# A nanobody against a Pseudomonas polyhydroxyalkanoic acid system protein

How can a binder cover exposed grease while accommodating the charges around it? This site on the Pseudomonas polyhydroxyalkanoic acid system protein sets helical leucines and methionines beside a tyrosine, arginines and glutamates. Burying the nonpolar groups is favorable, but burying the polar ones costs them their water.

Target sequence: MARITVERAHTLGKAGARAKAEKLASKLKERYGLEPSWSGDTLNLKRSGVKGTVLVAEDSLRIEVELGLLMSAMSGTLKSEIEKALDKTLA

Starting nanobody: QVQLQESGGGLVQAGGSLRLSCAASGNTDSFRDVGWYRQAPGKEREFVAAIFQNGFTLYADSVKGRFTISRDNAKNTVYLQMNSLKPEDTAVYYCASLFEDYWGQGTQVTVSS

Computed backbone of the complex, before any changes:
């Protein structure tokens, strides 16, 4: 099983970063079917067979996605796509 | 439970083309997010291409621009069009239901130089 970790710094503060995390989560829901839900500063992204989180901090966003066996074989490709989506969202 | 059957493999000269099919039967509700994987002898299985329920596609860098994944929902079938084939594309190709960790029996593709 693979775990994707992507982290980026920002200067938005928590409120601004939460708005960006919601925009990212909407994109991931559209593409991959992940359902978002908040728990404190963590935005959970869930579907059968996948667990993901977006941790919102004052100066960073950290995405972690835990993949099942088949999805683990595409982890490099998927990580690259998530990095692109996060960079676009924070731009 | 979904049942997956790959077909369309065979022997082809380098530079040629093949189209693989993955037909689903049984519980086709599990055939929403589909991938193609391949495994050459003595190597690990590797990701090739995926198509998700909403039509979004992903490709491994090694096949991007040469392979195209597509879906015909009316036939419950996913296709992999493979163009400009190279000897290094030789492998058993598997289709898979991505989030259910389930795949078919595989179809052999052999690309001769």
């Amino acid at each position: 099983m693979a775990r994707i970790t992507v982290e980026r710094a920002h200067t938005l503060g928590k409120a601004g970063a939460r708005a960006k995390a919601e925009k990212l989560a909407s994109k991931l829901k559209e593409r991959y079917g992940l359902e978002p839900s908040w728990s404190g500063d963590t935005l959970n992204l869930k579907r059968s067979g996948v667990k993901g989180t977006v941790l919102v901090a004052e100066d960073s966003l950290r995405i972690e996605v835990e993949l099942g066996l088949l999805m683990s074989a595409m982890s490099g490709t998927l990580k690259s796509e998530i990095e692109k989506a996060l960079d676009k969202t924070l731009a | 439970q979904v049942q997956l059957q790959e077909s369309g493999g065979g022997l082809v000269q380098a530079g040629g083309s093949l189209r693989l099919s993955c037909a689903a039967s049984g519980n086709t509700d599990s055939f929403r997010d589909v991938g193609w994987y391949r495994q050459a002898p003595g190597k690990e299985r590797e990701f090739v291409a995926a198509i998700f329920q909403n039509g979004f596609t992903l490709y491994a860098d090694s096949v991007k621009g040469r392979f195209t994944i597509s879906r015909d929902n009316a036939k419950n079938t996913v296709y992999l069009q493979m163009n400009s084939l190279k000897p290094e594309d030789t492998a058993v190709y598997y289709c898979a239901s991505l989030f259910e960790d389930y795949w078919g029996q595989g179809t052999q593709v052999t690309v001769s130089s």

All complexes here are models, and all binding outcomes are predicted rather than measured. Numbering runs sequentially along each chain, with no antibody scheme.

At the start, the binder's framework residues Y37, F47 and W103 together cover target L70, A73, M74 and T77. CDR2 lies against target R31 and Y32, CDR3 reaches L70, M71 and M74, and binder D33 forms a salt bridge with target R47. Each mutant is compared with the parent, meaning the best design so far. Mutations always refer to the binder.

## CDR3 and the hydrophobic patch

The first mutant combines Y59F in CDR2 with L98S in CDR3, and it ranks worse. Position 59 only grazes target T77 with either ring. Binder L98, however, rests on target M71 and M74, whereas the small, polar serine merely brushes L70. Uncovering the methionines is the likelier cost, though F99 and N54 of the binder also lose packing.

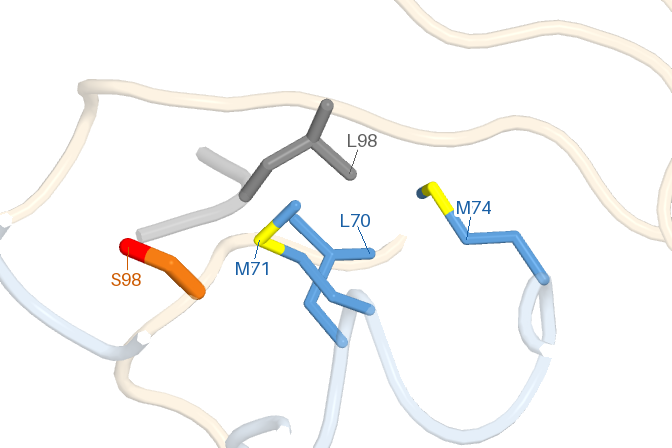
L98S near target L70, M71 and M74, with the old side chain gray, the new one orange and target residues blue. The close-ups each come from a single predicted structure, whose polar contacts are dashed; the description keeps to bonds found in a majority of the models.

With F56H in CDR2 and F99Y in CDR3, the modelled interface improves. Histidine keeps the phenylalanine's packing on target R31 and Y32 and adds a hydrogen bond to Y32. Y99 trades packing on target R47, V50 and M71 for contact with S48, which it hydrogen bonds through its own backbone. These more polar rings plausibly suit the patch's polar border, although their contributions cannot be separated. This mutant becomes the parent.

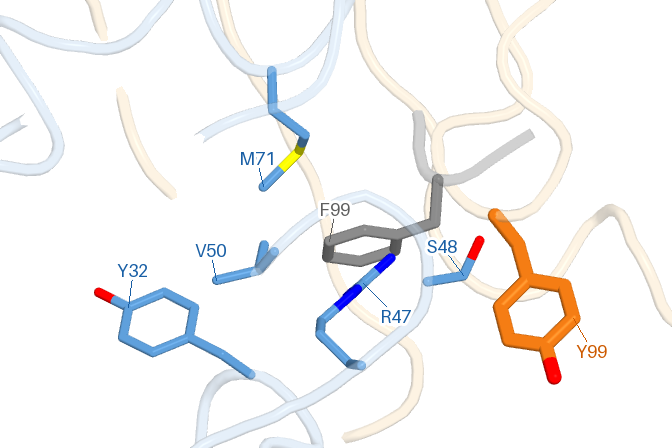
F99Y among target Y32, R47, S48, V50 and M71.

The CDR3 pair A96S and S97T is far less likely to bind, by the model, which finds no reliable placement for it. In the parent, A96 sits against target L70 and S97 scarcely reaches it. A hydroxyl beside that leucine or a branched neighbor could disturb the fit, but the cause is unresolved.

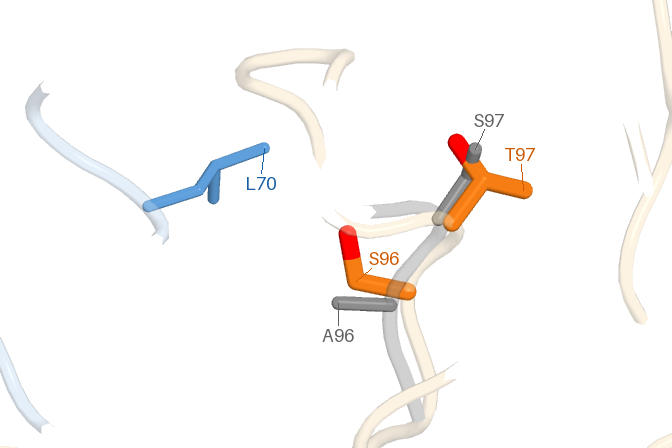
A96S and S97T beside target L70.

L98I with Y102S, both in CDR3, ranks worse. Isoleucine retains target M71 and M74 but loses the parent leucine's contact with L70, while position 102 stays peripheral. Binder Y99 shifts, losing its bond to target S48 while gaining one to the Y32 backbone, and binder R32 approaches the like charge of target R47. Branching near the backbone may alter how the loop sits.

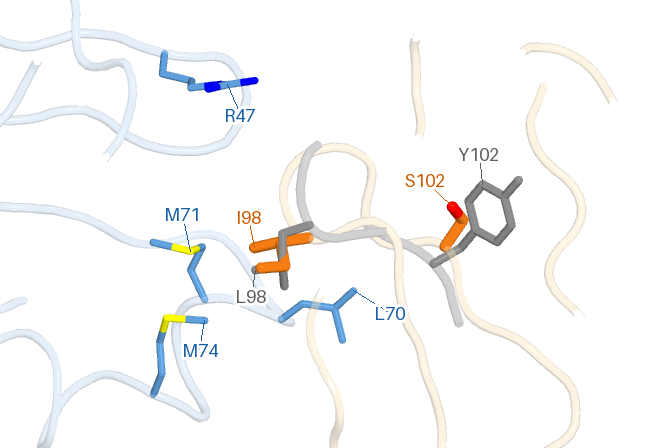
L98I and Y102S with target R47, L70, M71 and M74.

When F52Y and Y59T in CDR2 join L98I and D101F in CDR3, the modelled interface deteriorates sharply, and no dependable pose emerges. The parent uses F52 against target Y32, and both L98 and D101 against L70. An added hydroxyl or a bulky ring might disrupt these contacts, but no single mutation can be blamed.

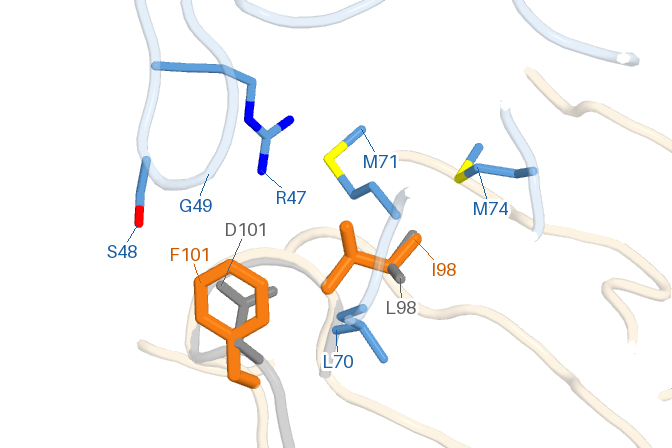
L98I and D101F with target R47, S48, G49, L70, M71 and M74.

## CDR2 and the helices it faces

F31L in CDR1 with N54S in CDR2 is more likely to bind, by the model. Position 31 has no stable target contact either way. At 54, the hydrogen bond moves from the backbone of target E30 to that of R31, with packing on R31 preserved, and binder F52 gains contact with target M71. The shorter serine may let the loop settle better, though an indirect effect of L31 is possible. Both mutations carry forward.

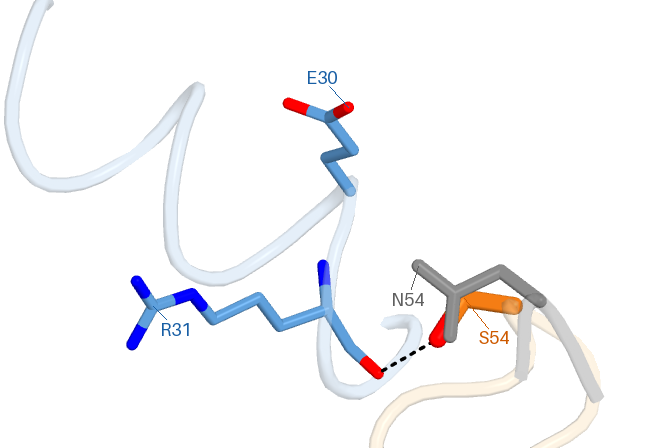
N54S beside target E30 and R31.

The mutant bearing F52I, L58M, L98M and D101E ranks far worse and cannot be placed with confidence. In the parent, F52 covers target Y32 and M71, L58 lies along T77, L78 and E81, and L98 and D101 meet L70. Each swap keeps its broad chemical class, which suggests that shape matters too.

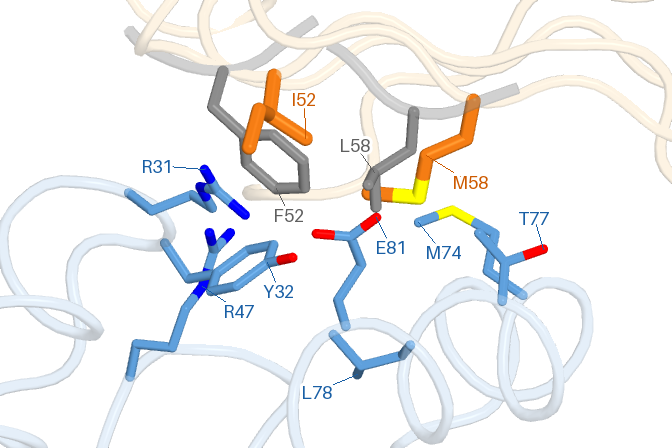
L58M and F52I with target R31, Y32, R47, M74, T77, L78 and E81.

F52S, S54T, L58F and L98D together are much less likely to bind, by the model, and their pose is uncertain. The mutations remove the ring from target Y32, add a methyl near R31, enlarge the residue facing T77 and put a carboxylate where leucine covered the methionines. Burying that charge should be costly, although it is not tested alone.

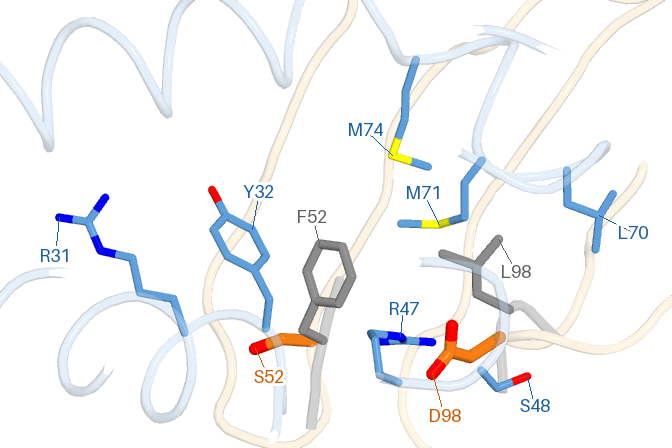
L98D and F52S, laid onto the parent's pose, with target R31, Y32, R47, S48, L70, M71 and M74.

## The rim around target R47 and L70

Q53R in CDR2 plus D101G in CDR3 ranks about level with the parent, which is retained. Neither residue at 53 engages the target steadily. Glycine gives up most of the aspartate's contact with target L70, so that contact appears dispensable, perhaps because a carboxylate is a poor partner for leucine.

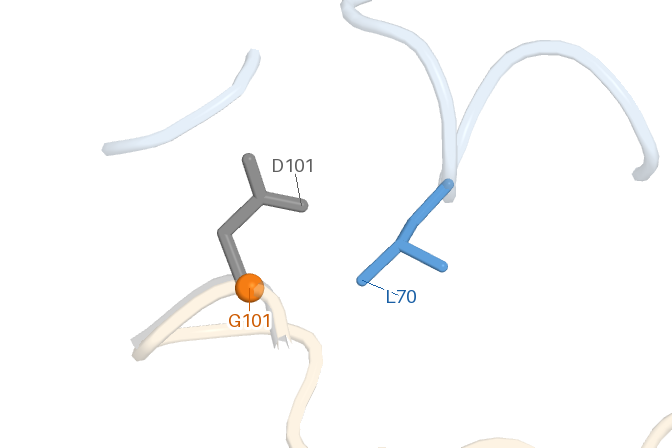
D101G next to target L70.

Combining Q53R and D101G with D33N in CDR1 and T57V in CDR2 improves the modelled interface. Asparagine gives up the salt bridge to target R47 and hardly contacts it, while 53 and 57 make no lasting contact. Binder Y99 now packs on target R47 and hydrogen bonds to the Y32 backbone, and binder Y37 gains packing on L70. Meanwhile, binder F52 loses target M71 and L98 loses L70.

Since Q53R and D101G were neutral as a pair, the gain probably involves D33N or T57V. An exposed salt bridge can be worth little, and releasing the arginine may free it for the tyrosine ring. All four mutations enter the parent.

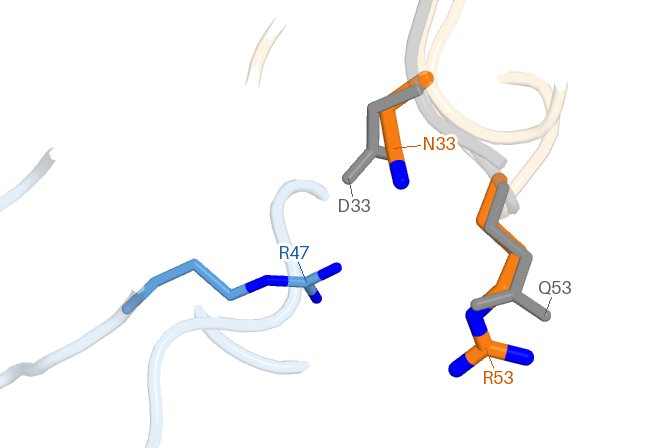
D33N and Q53R, shown with target R47.

D29A and R32Y in CDR1 leave the ranking essentially unchanged. Neither binder position contacts the target consistently, before or after, so removing these charges apparently matters little. The parent stays.

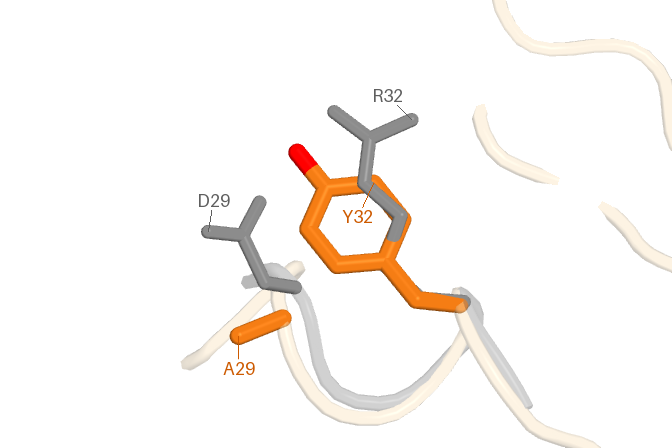
D29A and R32Y, with no target residue near enough to draw.

## Position 99 and the surrounding loops

With A50S, F52Y, L58V and Y99W, the modelled interface deteriorates severely, leaving no trustworthy pose. The parent's Y99 packs on target R47 and M71 and hydrogen bonds with Y32 and S48. Tryptophan may be too large for that niche. However, the CDR2 mutations also alter residues facing target M74, Y32 and T77, so the cause remains open.

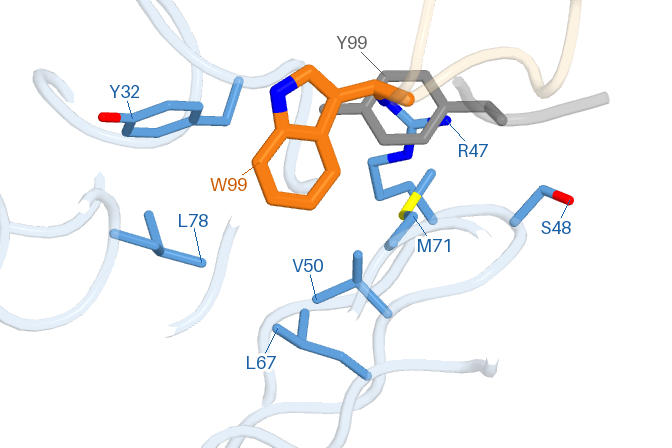
Y99W among target Y32, R47, S48, V50, L67, M71 and L78.

Y59V with Y99N ranks worse. Position 59 still only skims target T77. Asparagine keeps the backbone bond to target S48 and adds a hydrogen bond to R47, but forfeits the ring's packing and the bond to the Y32 backbone. Binder L98 also slips from target M71 toward L70. A small polar group seems a poor replacement for the ring.

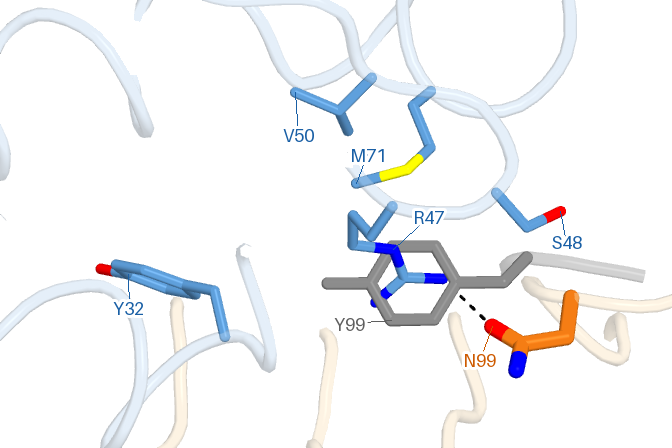
Y99N with target Y32, R47, S48, V50 and M71.

The combination S54N, A96E, S97F and Y99F is far less likely to bind, by the model, and yields no convincing complex. N54 and F99 were both accommodated in the starting design, so suspicion falls on the CDR3 newcomers: a charge against target L70 and a large ring next door. Losing the Y99 hydroxyl may add to the damage.

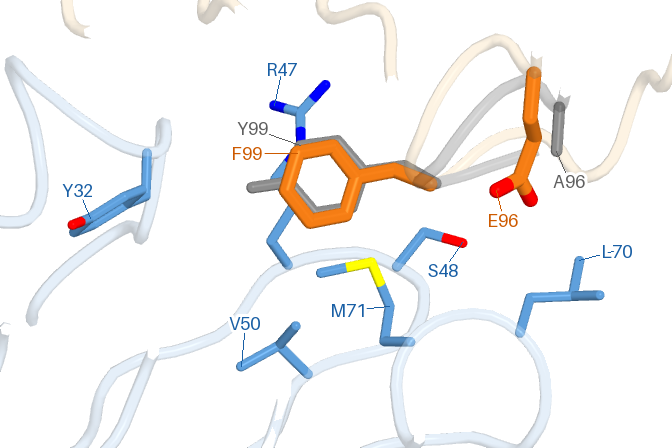
Y99F and A96E with target Y32, R47, S48, V50, L70 and M71.

R32N in CDR1 with E100S in CDR3 makes no appreciable difference to the modelled interface and is not adopted. Both binder positions lack steady contacts, whether charged or neutral, which fits their apparent tolerance.

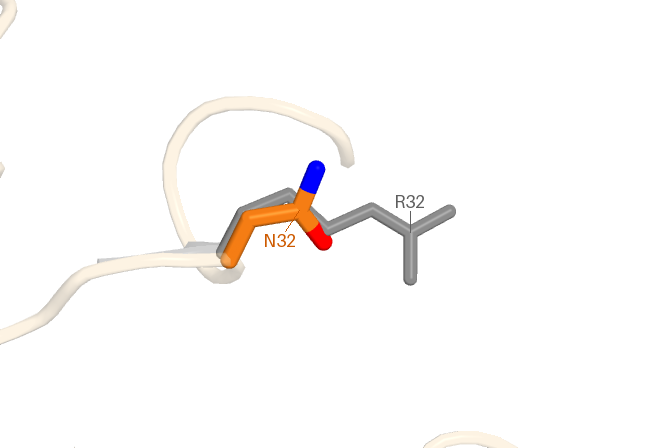
R32N, with no target residue within drawing range.

## Side chains over the target's L70 to E81 stretch

L58F in CDR2 with G101S in CDR3 ranks far worse. The leucine touches target T77 and E81, and phenylalanine extends this to Y32, M74 and L78, while position 101 stays marginal. Binder F52 gains contacts too, but binder Y37 loses target A73, binder F47 loses T77, and H56 loses its hydrogen bond to Y32. The larger ring may wedge the surfaces out of register, so that extra local contact brings a poorer overall fit.

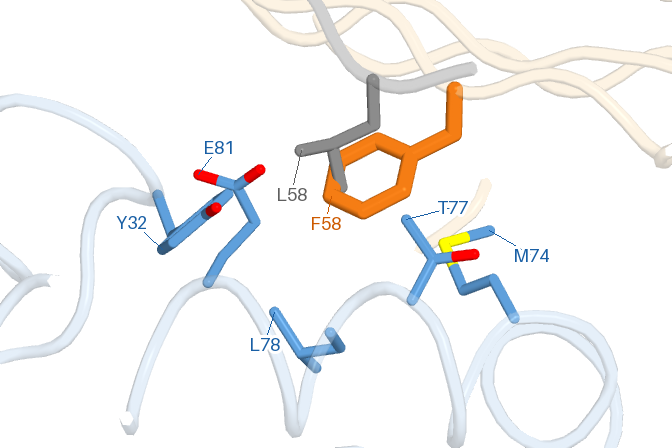
L58F against target Y32, M74, T77, L78 and E81.

The modelled interface deteriorates with A96M and G101D in CDR3. Methionine contacts target L70 as alanine did, and aspartate returns to that same leucine. Yet binder Y37 loses its packing on L70, and binder L98 loses target M74. Crowding around L70 is a reasonable inference, though either mutation could contribute.

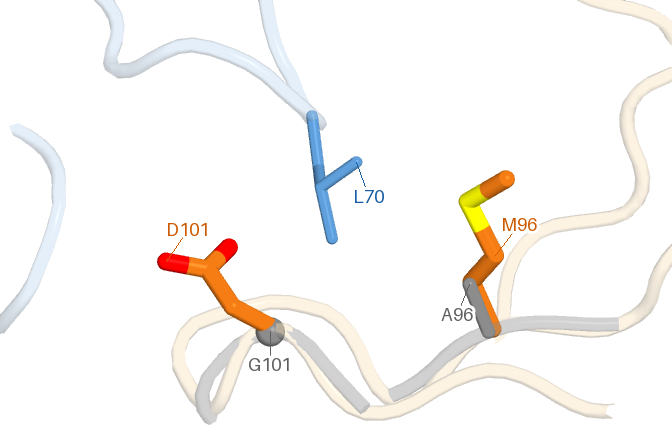
A96M and G101D around target L70.

F52V, S54W, L58Y and L98Y make a mutant that ranks much worse, with no credible pose. The ring on target Y32 is removed, while large aromatics replace the serine at R31 and the leucines facing T77 and the methionines. The added bulk probably does not fit, but the effects cannot be disentangled.

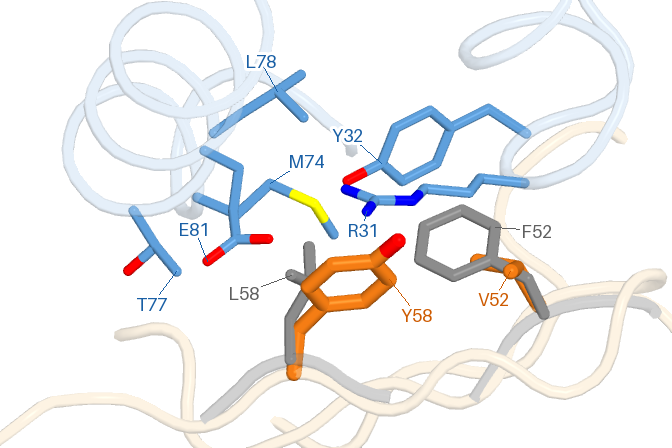
L58Y and F52V, superimposed on the parent's pose, with target R31, Y32, M74, T77, L78 and E81.

F52L, Y59F, S97L and L98F together are less likely to bind, by the model. L52 still meets target Y32, positions 59 and 97 remain marginal, and F98 covers L70 as well as M71 and M74. However, binder A96 loses target L70 and H56 loses its hydrogen bond to Y32. As with L58F, a larger side chain may gain contact at the expense of other residues.

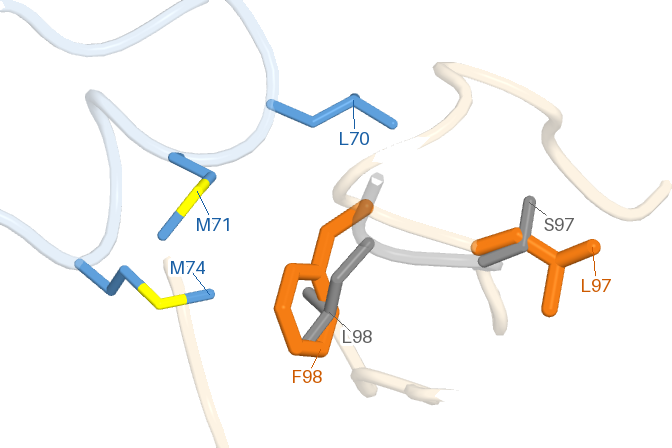
L98F and S97L with target L70, M71 and M74.

## What this target wants

The best design carries F31L, D33N, Q53R, N54S, F56H, T57V, F99Y and D101G. It ranks far better than the start, and its interface is predicted with confidence.

Final nanobody: QVQLQESGGGLVQAGGSLRLSCAASGNTDSLRNVGWYRQAPGKEREFVAAIFRSGHVLYADSVKGRFTISRDNAKNTVYLQMNSLKPEDTAVYYCASLYEGYWGQGTQVTVSS

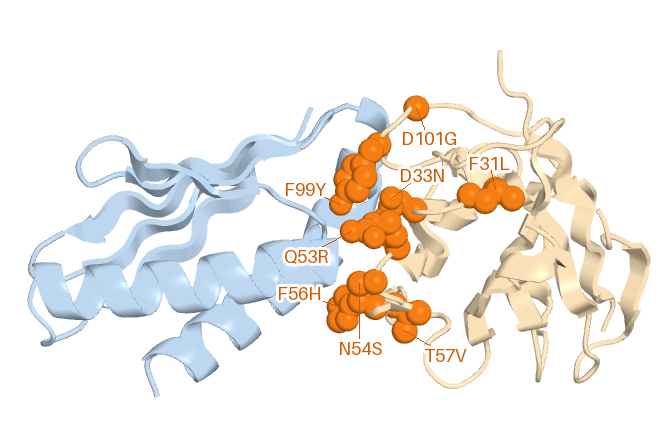
The whole final complex, with the target pale blue, the binder pale orange and side chains that differ from the start as orange spheres.

The predictions favor a closely fitted hydrophobic center. The binder's framework aromatics Y37, F47 and W103, never varied here, cover target L70, A73, M74 and T77, with Y37 also hydrogen bonding to the L70 backbone. Around them, the models prefer a small alanine at 96 against target L70, leucine at 98 on M71 and M74, leucine at 58 along T77 and E81, and phenylalanine at 52 on Y32.

At the border, they favor side chains that both pack and hydrogen bond: binder S54 at target R31, H56 at Y32, and Y99 between Y32, R47, S48 and M71. The salt bridge from binder 33 appears unnecessary, and binder 29, 32, 53 and 100 seem tolerant.

The predictions argue against polar or charged groups at 96 and 98, extra bulk at 58, 96 or 98, and loss of the rings at 52 and 99. Because the mutations came in groups, these preferences are inferences, best supported where several mutants agree.